Shaping a nanobody against a bacterial carrier domain

The target is a bacterial carrier domain-containing protein, possibly just one domain of it: MSLDTRLRSIFNTVLEIDASLPDSSLRYQETPGWDSLGAVLLISSIEEEFRIEIDTDRALKMETFDGAAQMLRELGVPD

The starting binder is a nanobody: QVQLQESGGGLVQAGGSLRLSCTTSGFTDDYEVDSWFRQAPGEEREFVGAILWSRGLQDYADSVKGRFTISRDNAKNTFYLQMNSLKTEDTAVYYCARVGFDSGRQPQFVWGQGTQVTVSS

The site is mostly helical, with hydrophobic target residues Leu37, Val40, Leu41 and Ile43 alongside polar Ser36, Ser44 and several glutamates. Numbering is sequential along each chain rather than by an antibody scheme, and residues belong to the nanobody unless labelled as the target's.

All structures and outcomes here are computed, not measured in experiments. Each design mutates the best one so far, called the reference, and is compared with it.

1. What happens with Ile51 to Trp and Arg105 to Thr? Ile51 in CDR2 grazes target Val40, while Arg105 in CDR3 forms a salt bridge with target Glu49. Result: predicted binding is much weaker. No reliable pose emerges, and the effects of added bulk and lost charge cannot be separated.

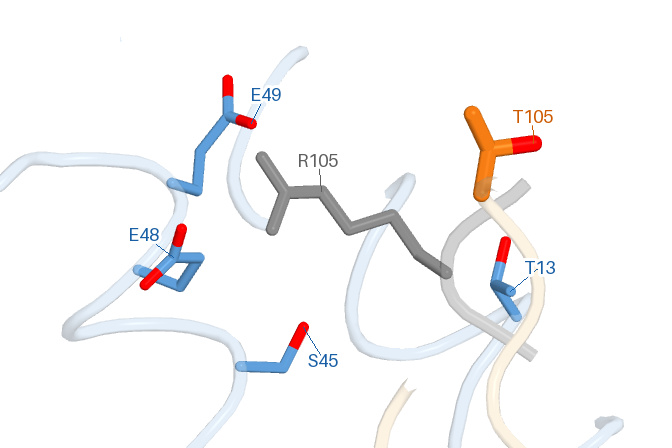
Arg105 to Thr overlaid on the reference pose near target Glu49, with the old side chain gray, the new orange and target residues blue. Dashes in these pictures mark polar contacts in a single prediction; the text follows the consensus of the predictions, so the two can differ.

2. How does Val33 to Leu fare? This CDR1 valine rests against target Val40 and Leu41. Result: much weaker predicted binding, with no dependable pose. Leucine is also hydrophobic, so the likely problem is its longer, differently branched shape.

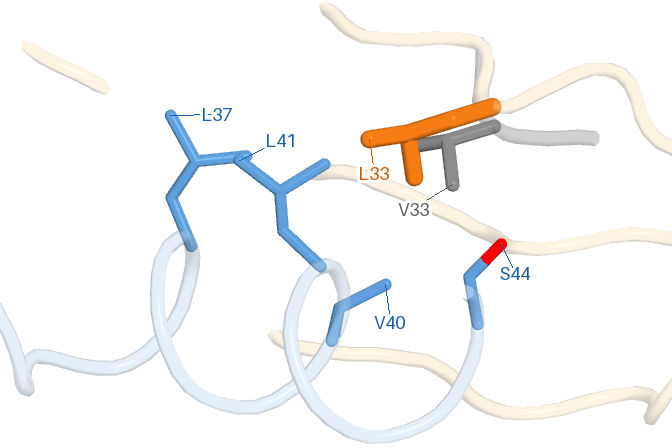
Val33 to Leu overlaid on the reference pose, by target Val40 and Leu41.

3. What about Leu52 to Trp with Arg55 to Ser, both in CDR2? Leu52 contacts target Ile43 and Ser44. Arg55 forms salt bridges with target Glu47 and Glu53 and a backbone hydrogen bond to target Thr56. Result: predicted binding weakens. The pose is uncertain, and either mutation could be responsible.

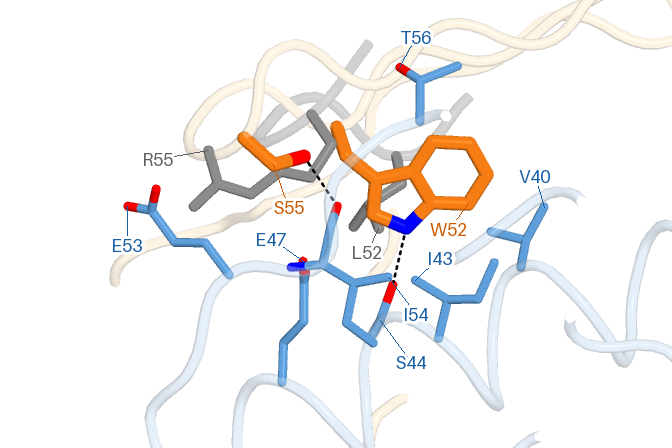
Leu52 to Trp and Arg55 to Ser, with target Ile43, Glu47 and Glu53.

4. What do Ile51 to Trp and Phe101 to Leu do? Ile51 brushes target Val40, and Phe101 in CDR3 lies against target Leu41. Result: binding is predicted to be weaker, with no clear pose. Trp51 now appears in two setbacks, though never alone.

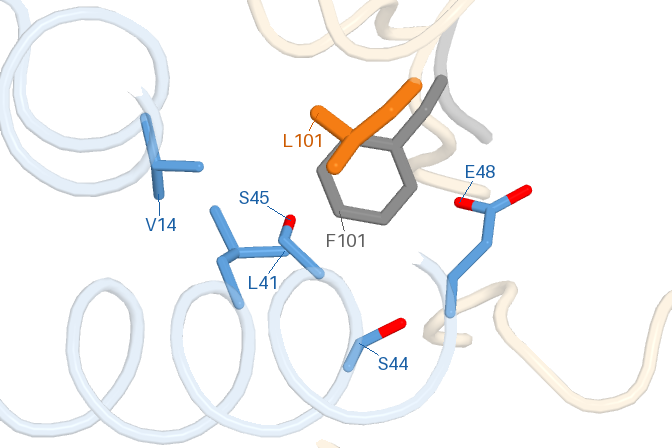
Phe101 to Leu, with target Leu41, Ser44 and Ser45.

5. How does CDR3 respond to Phe101 to Ile and Pro107 to Trp? Both original residues touch target Leu41, and the proline also meets target Val14. Result: predicted binding is far weaker. No trustworthy pose is found; reshaping two contacts with the same leucine may spoil the fit.

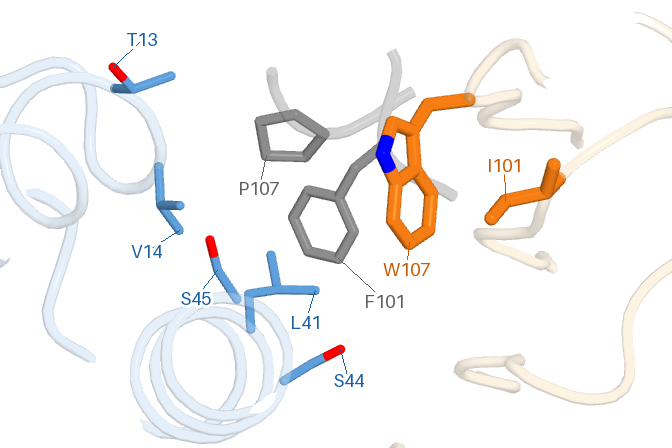
Phe101 to Ile and Pro107 to Trp overlaid on the reference pose, by target Val14 and Leu41.

6. What follows from Leu57 to Ser? This CDR2 leucine nestles among target Val40, Ile43, Ala59 and Leu60. Result: weaker predicted binding and an uncertain pose. A small polar serine probably cannot cover this hydrophobic patch.

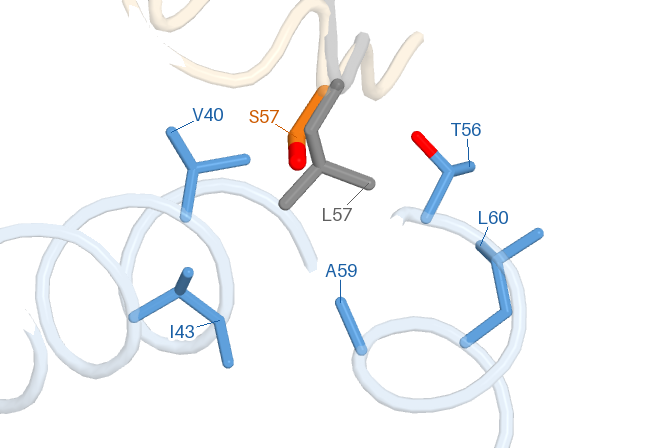
Leu57 to Ser overlaid on the reference pose, by target Ile43 and Leu60.

7. What about Val99 to Ile with Arg105 to Gly in CDR3? Val99 touches target Leu41, and Arg105 pairs with target Glu49. Result: predicted binding is stronger, and both mutations enter the reference. Ile99 keeps its contact, while Gly105 gives up the salt bridge and only skims target Thr13 and Val14. Tyr31 gains a backbone hydrogen bond to target Ser44 and contact with target Glu47, though Leu57 and Phe109 lose some packing. A fuller side chain at 99 or a more flexible loop could explain the gain.

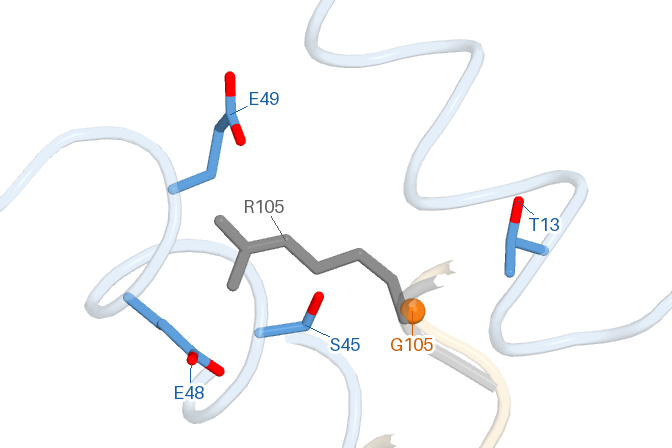
Arg105 to Gly, with target Thr13 and Glu49.

8. What comes of Ser54 to Gly and Arg55 to Ser? In this reference, Ser54 hardly reaches target Glu47, and Arg55 bridges to target Glu53. Result: predicted binding is about the same, so the reference stays. Ser55 hydrogen-bonds to target Glu47, perhaps offsetting the lost salt bridge, while Gly54 grazes target Glu53.

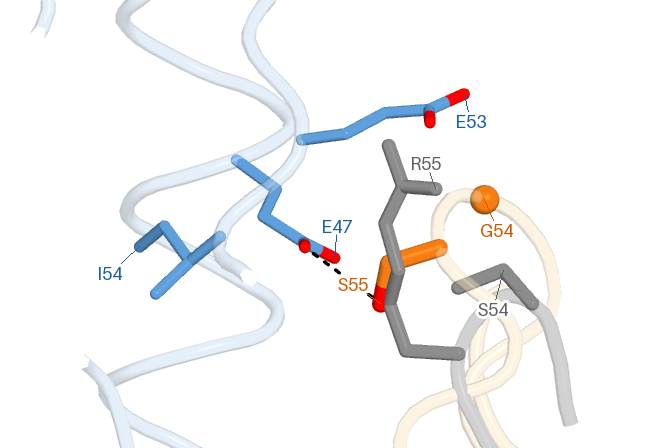
Ser54 to Gly and Arg55 to Ser, with target Glu47 and Glu53.

9. How do Val33 to Gly and Gln106 to Met fare? Val33 sits on target Val40 and Leu41, while Gln106 in CDR3 brushes target Thr13 and Glu16. Result: far weaker predicted binding, without a reliable pose. Lost valine packing is a plausible cause, although the methionine may contribute.

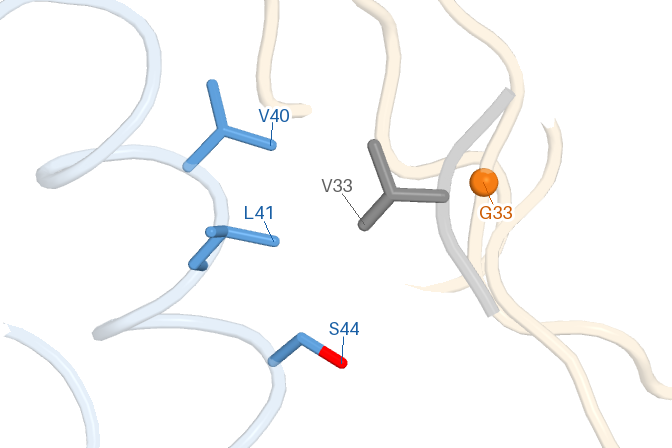
Val33 to Gly overlaid on the reference pose, by target Val40 and Leu41.

10. What does Phe109 to Leu do? This CDR3 ring now makes only glancing contact with target Leu37. Result: predicted binding becomes much weaker, and the pose is unresolved. So slight a contact does not explain the loss; the ring may support the loop itself.

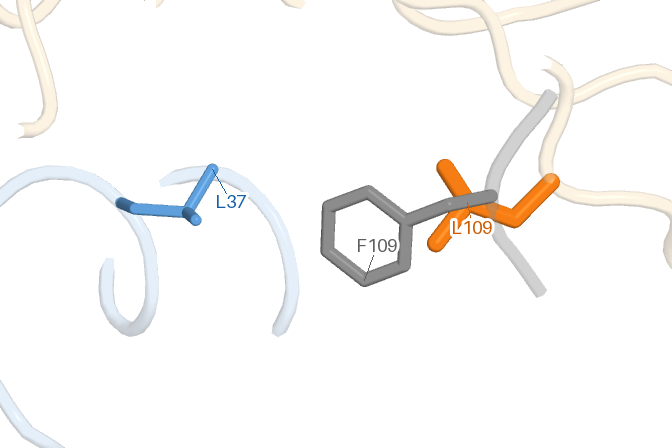
Phe109 to Leu overlaid on the reference pose, by target Leu37.

11. What about Arg55 to Ser alone? The arginine lies against target Glu53 in a salt bridge. Result: predicted binding strengthens, and Ser55 is carried forward. It makes a backbone hydrogen bond to target Thr56, and Leu57 regains target Val40 and Leu60. The smaller residue may let CDR2 settle closer, a benefit apparently masked by the accompanying mutations in designs 3 and 8.

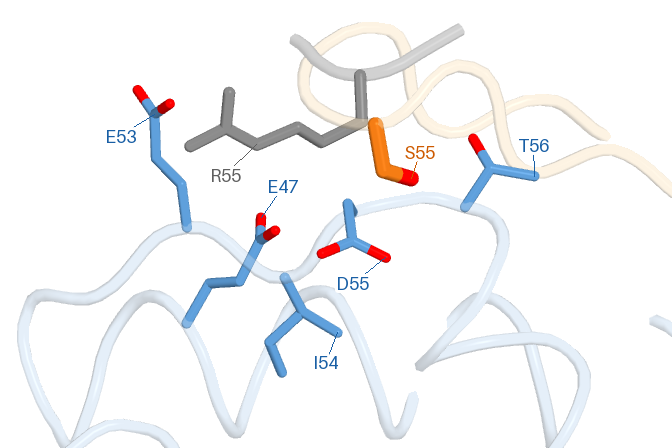
Arg55 to Ser, with target Glu53 and Thr56.

12. What happens with Leu52 to Asn and Pro107 to Met? Leu52 meets target Ile43 and Ser44, and Pro107 meets target Val14 and Leu41. Result: binding is predicted to be much weaker. With no dependable pose, lost hydrophobic contact at 52 and lost rigidity at 107 both remain possible causes.

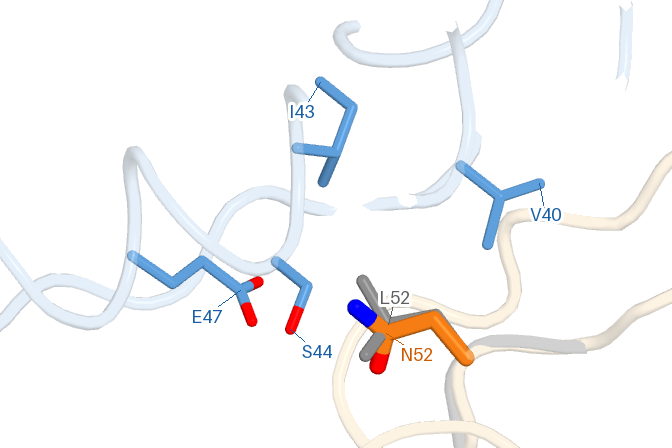
Leu52 to Asn overlaid on the reference pose, by target Ile43 and Ser44.

13. How does CDR2 respond to Ser55 to Leu and Gly56 to Glu? Ser55 has a backbone hydrogen bond to target Thr56, which Gly56 just reaches. Result: much weaker predicted binding. Leu55 contacts target Ile54 instead, and Glu56 finds no steady partner. Ser54 loses its hydrogen bond to target Glu47 and Leu57 leaves target Val40, suggesting that the larger residues displace the loop.

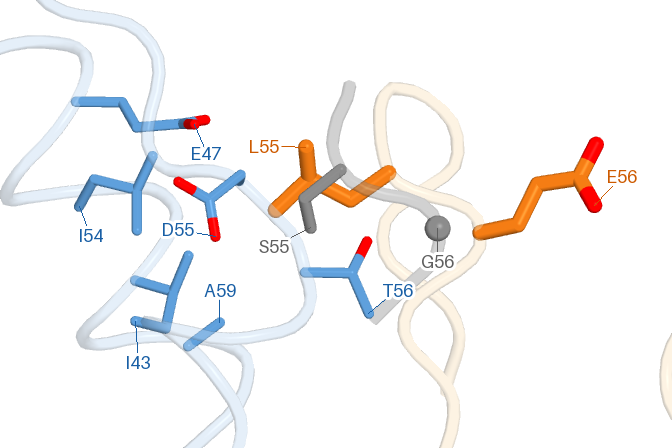
Ser55 to Leu and Gly56 to Glu, with target Ile54 and Thr56.

14. What do Ala50 to Trp and Leu52 to Gln do in CDR2? Ala50 skims target Leu37 and Val40, while Leu52 rests on target Ile43 and Ser44. Result: predicted binding is far weaker. Trp50 hydrogen-bonds to target Ser36 and covers target Leu37 and Val40, and Gln52 hydrogen-bonds to target Ser44. However, Phe47, Ser54 and Leu57 all lose contacts, so the new interactions seem to come at the expense of the existing fit.

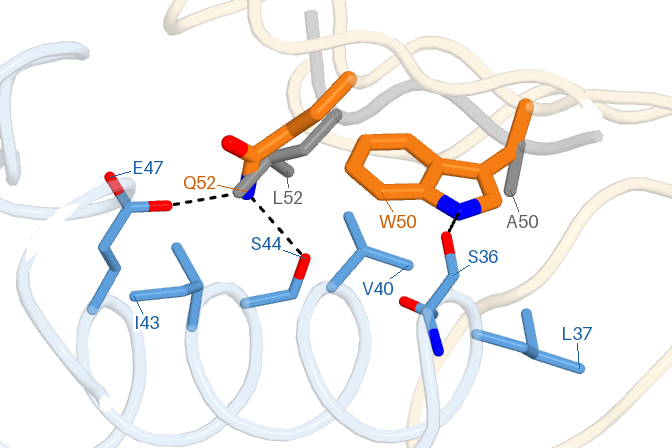
Ala50 to Trp and Leu52 to Gln, with target Ser36, Val40 and Ser44.

15. What about Gly104 to Ser with Pro107 to Gln in CDR3? Gly104 grazes target Thr13, and Pro107 lies on target Val14 and Leu41. Result: predicted binding weakens. Ser104 adds no contact, while Gln107 keeps target Leu41 and hydrogen-bonds to the backbone of target Val14. That bond may not repay the loss of proline's compact ring.

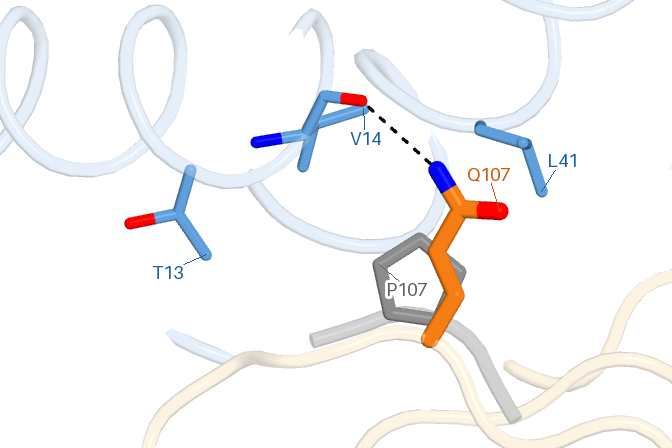
Pro107 to Gln, with target Val14 and Leu41.

16. How do Ser54 to Lys and Pro107 to Val fare? Ser54 hydrogen-bonds to target Glu47, and Pro107 touches target Val14 and Leu41. Result: weaker predicted binding. Val107 preserves both contacts, while Lys54 lies against target Glu53 without a salt bridge. The missing hydrogen bond or the loss of proline's backbone constraint could be responsible.

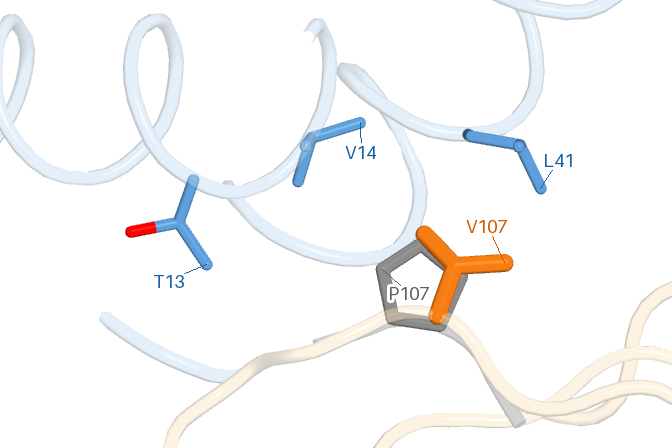
Pro107 to Val, with target Val14 and Leu41.

17. What comes of Tyr31 to Thr and Leu57 to Phe? Tyr31 in CDR1 now has no steady contact, and Leu57 sits among target Val40, Ile43, Ala59 and Leu60. Result: binding is predicted to be stronger, and both mutations join the reference. Phe57 keeps those partners and adds target Ala39, while Thr31 brushes target Ser44. Ala50 now packs against target Val40, and Tyr60 gains a backbone hydrogen bond to target Ser36. Broader coverage by the ring is a plausible reason, though neither mutation is tested alone.

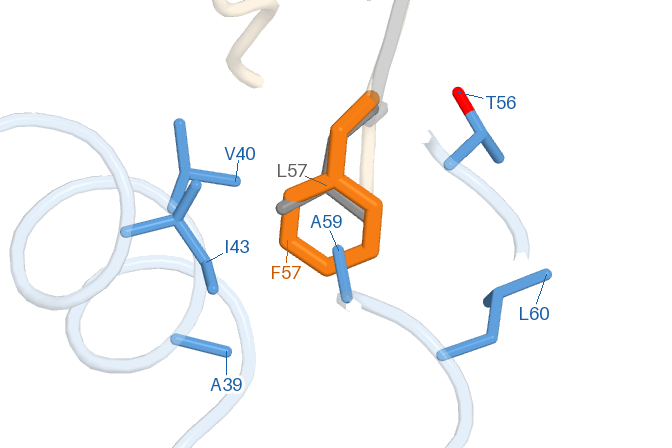
Leu57 to Phe, with target Ala39, Val40, Ile43, Ala59 and Leu60.

18. What does Gln106 to Arg do? The glutamine now rests against target Thr13. Result: predicted binding is essentially unchanged, and the reference stays. Arg106 makes the same contact, and its charge appears to find no partner.

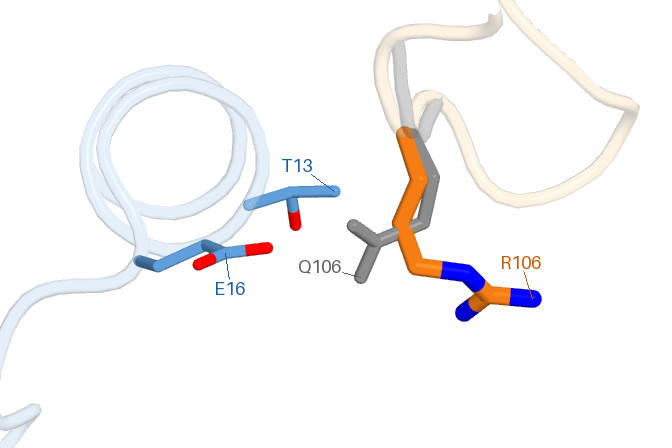
Gln106 to Arg, with target Thr13 and Glu16.

19. What happens with Glu32 to Tyr and Leu52 to Thr? Glu32 in CDR1 lacks a steady partner, and Leu52 contacts target Ile43 and Ser44. Result: predicted binding holds about level, so neither mutation is kept. Thr52 retains target Ile43, Tyr32 grazes target Ser44, and Ser55 gains a hydrogen bond to the backbone of target Ile54. Small gains and losses may cancel.

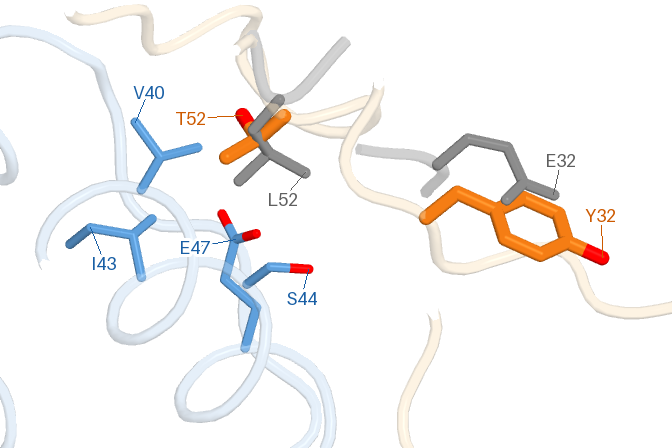
Glu32 to Tyr and Leu52 to Thr, with target Ile43 and Ser44.

The best overall is design 17, with much stronger predicted binding than the start. It carries Tyr31 to Thr, Arg55 to Ser, Leu57 to Phe, Val99 to Ile and Arg105 to Gly: QVQLQESGGGLVQAGGSLRLSCTTSGFTDDTEVDSWFRQAPGEEREFVGAILWSSGFQDYADSVKGRFTISRDNAKNTFYLQMNSLKTEDTAVYYCARIGFDSGGQPQFVWGQGTQVTVSS

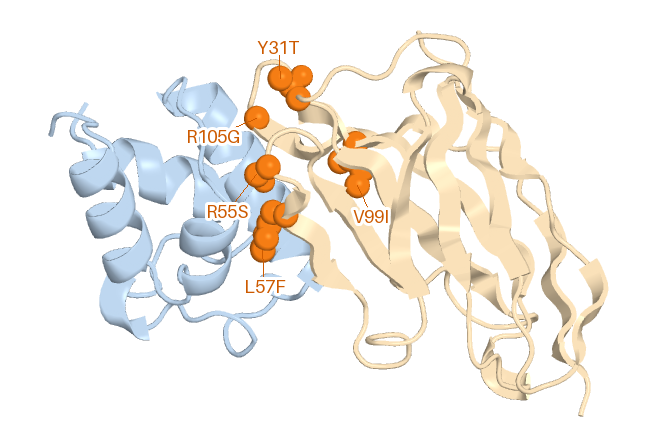
The final complex, with the target pale blue, the nanobody pale orange and mutated side chains as orange spheres.

The predictions favor closely fitted hydrophobic side chains over the target's helical face. Phe57 covers the patch around target Ile43, with Leu52 alongside. Compact Val33 and Ala50 meet target Val40, while Ile99, Phe101 and Pro107 surround target Leu41. Framework Phe37 and Phe47 cover target Leu37, and Phe109 is worth keeping despite its limited contact.

Around this core, the predictions favor short polar residues: Ser54 for target Glu47, Ser55 for target Thr56, and Asp59 for target Tyr28 and Ser36. The starting arginine salt bridges appear dispensable. The predictions argue against resizing Val33 or making position 57 small and polar. Less certainly, because those mutations come in pairs, they also disfavor replacing Pro107, putting tryptophan at 50 to 52, or introducing larger side chains at 54 to 56.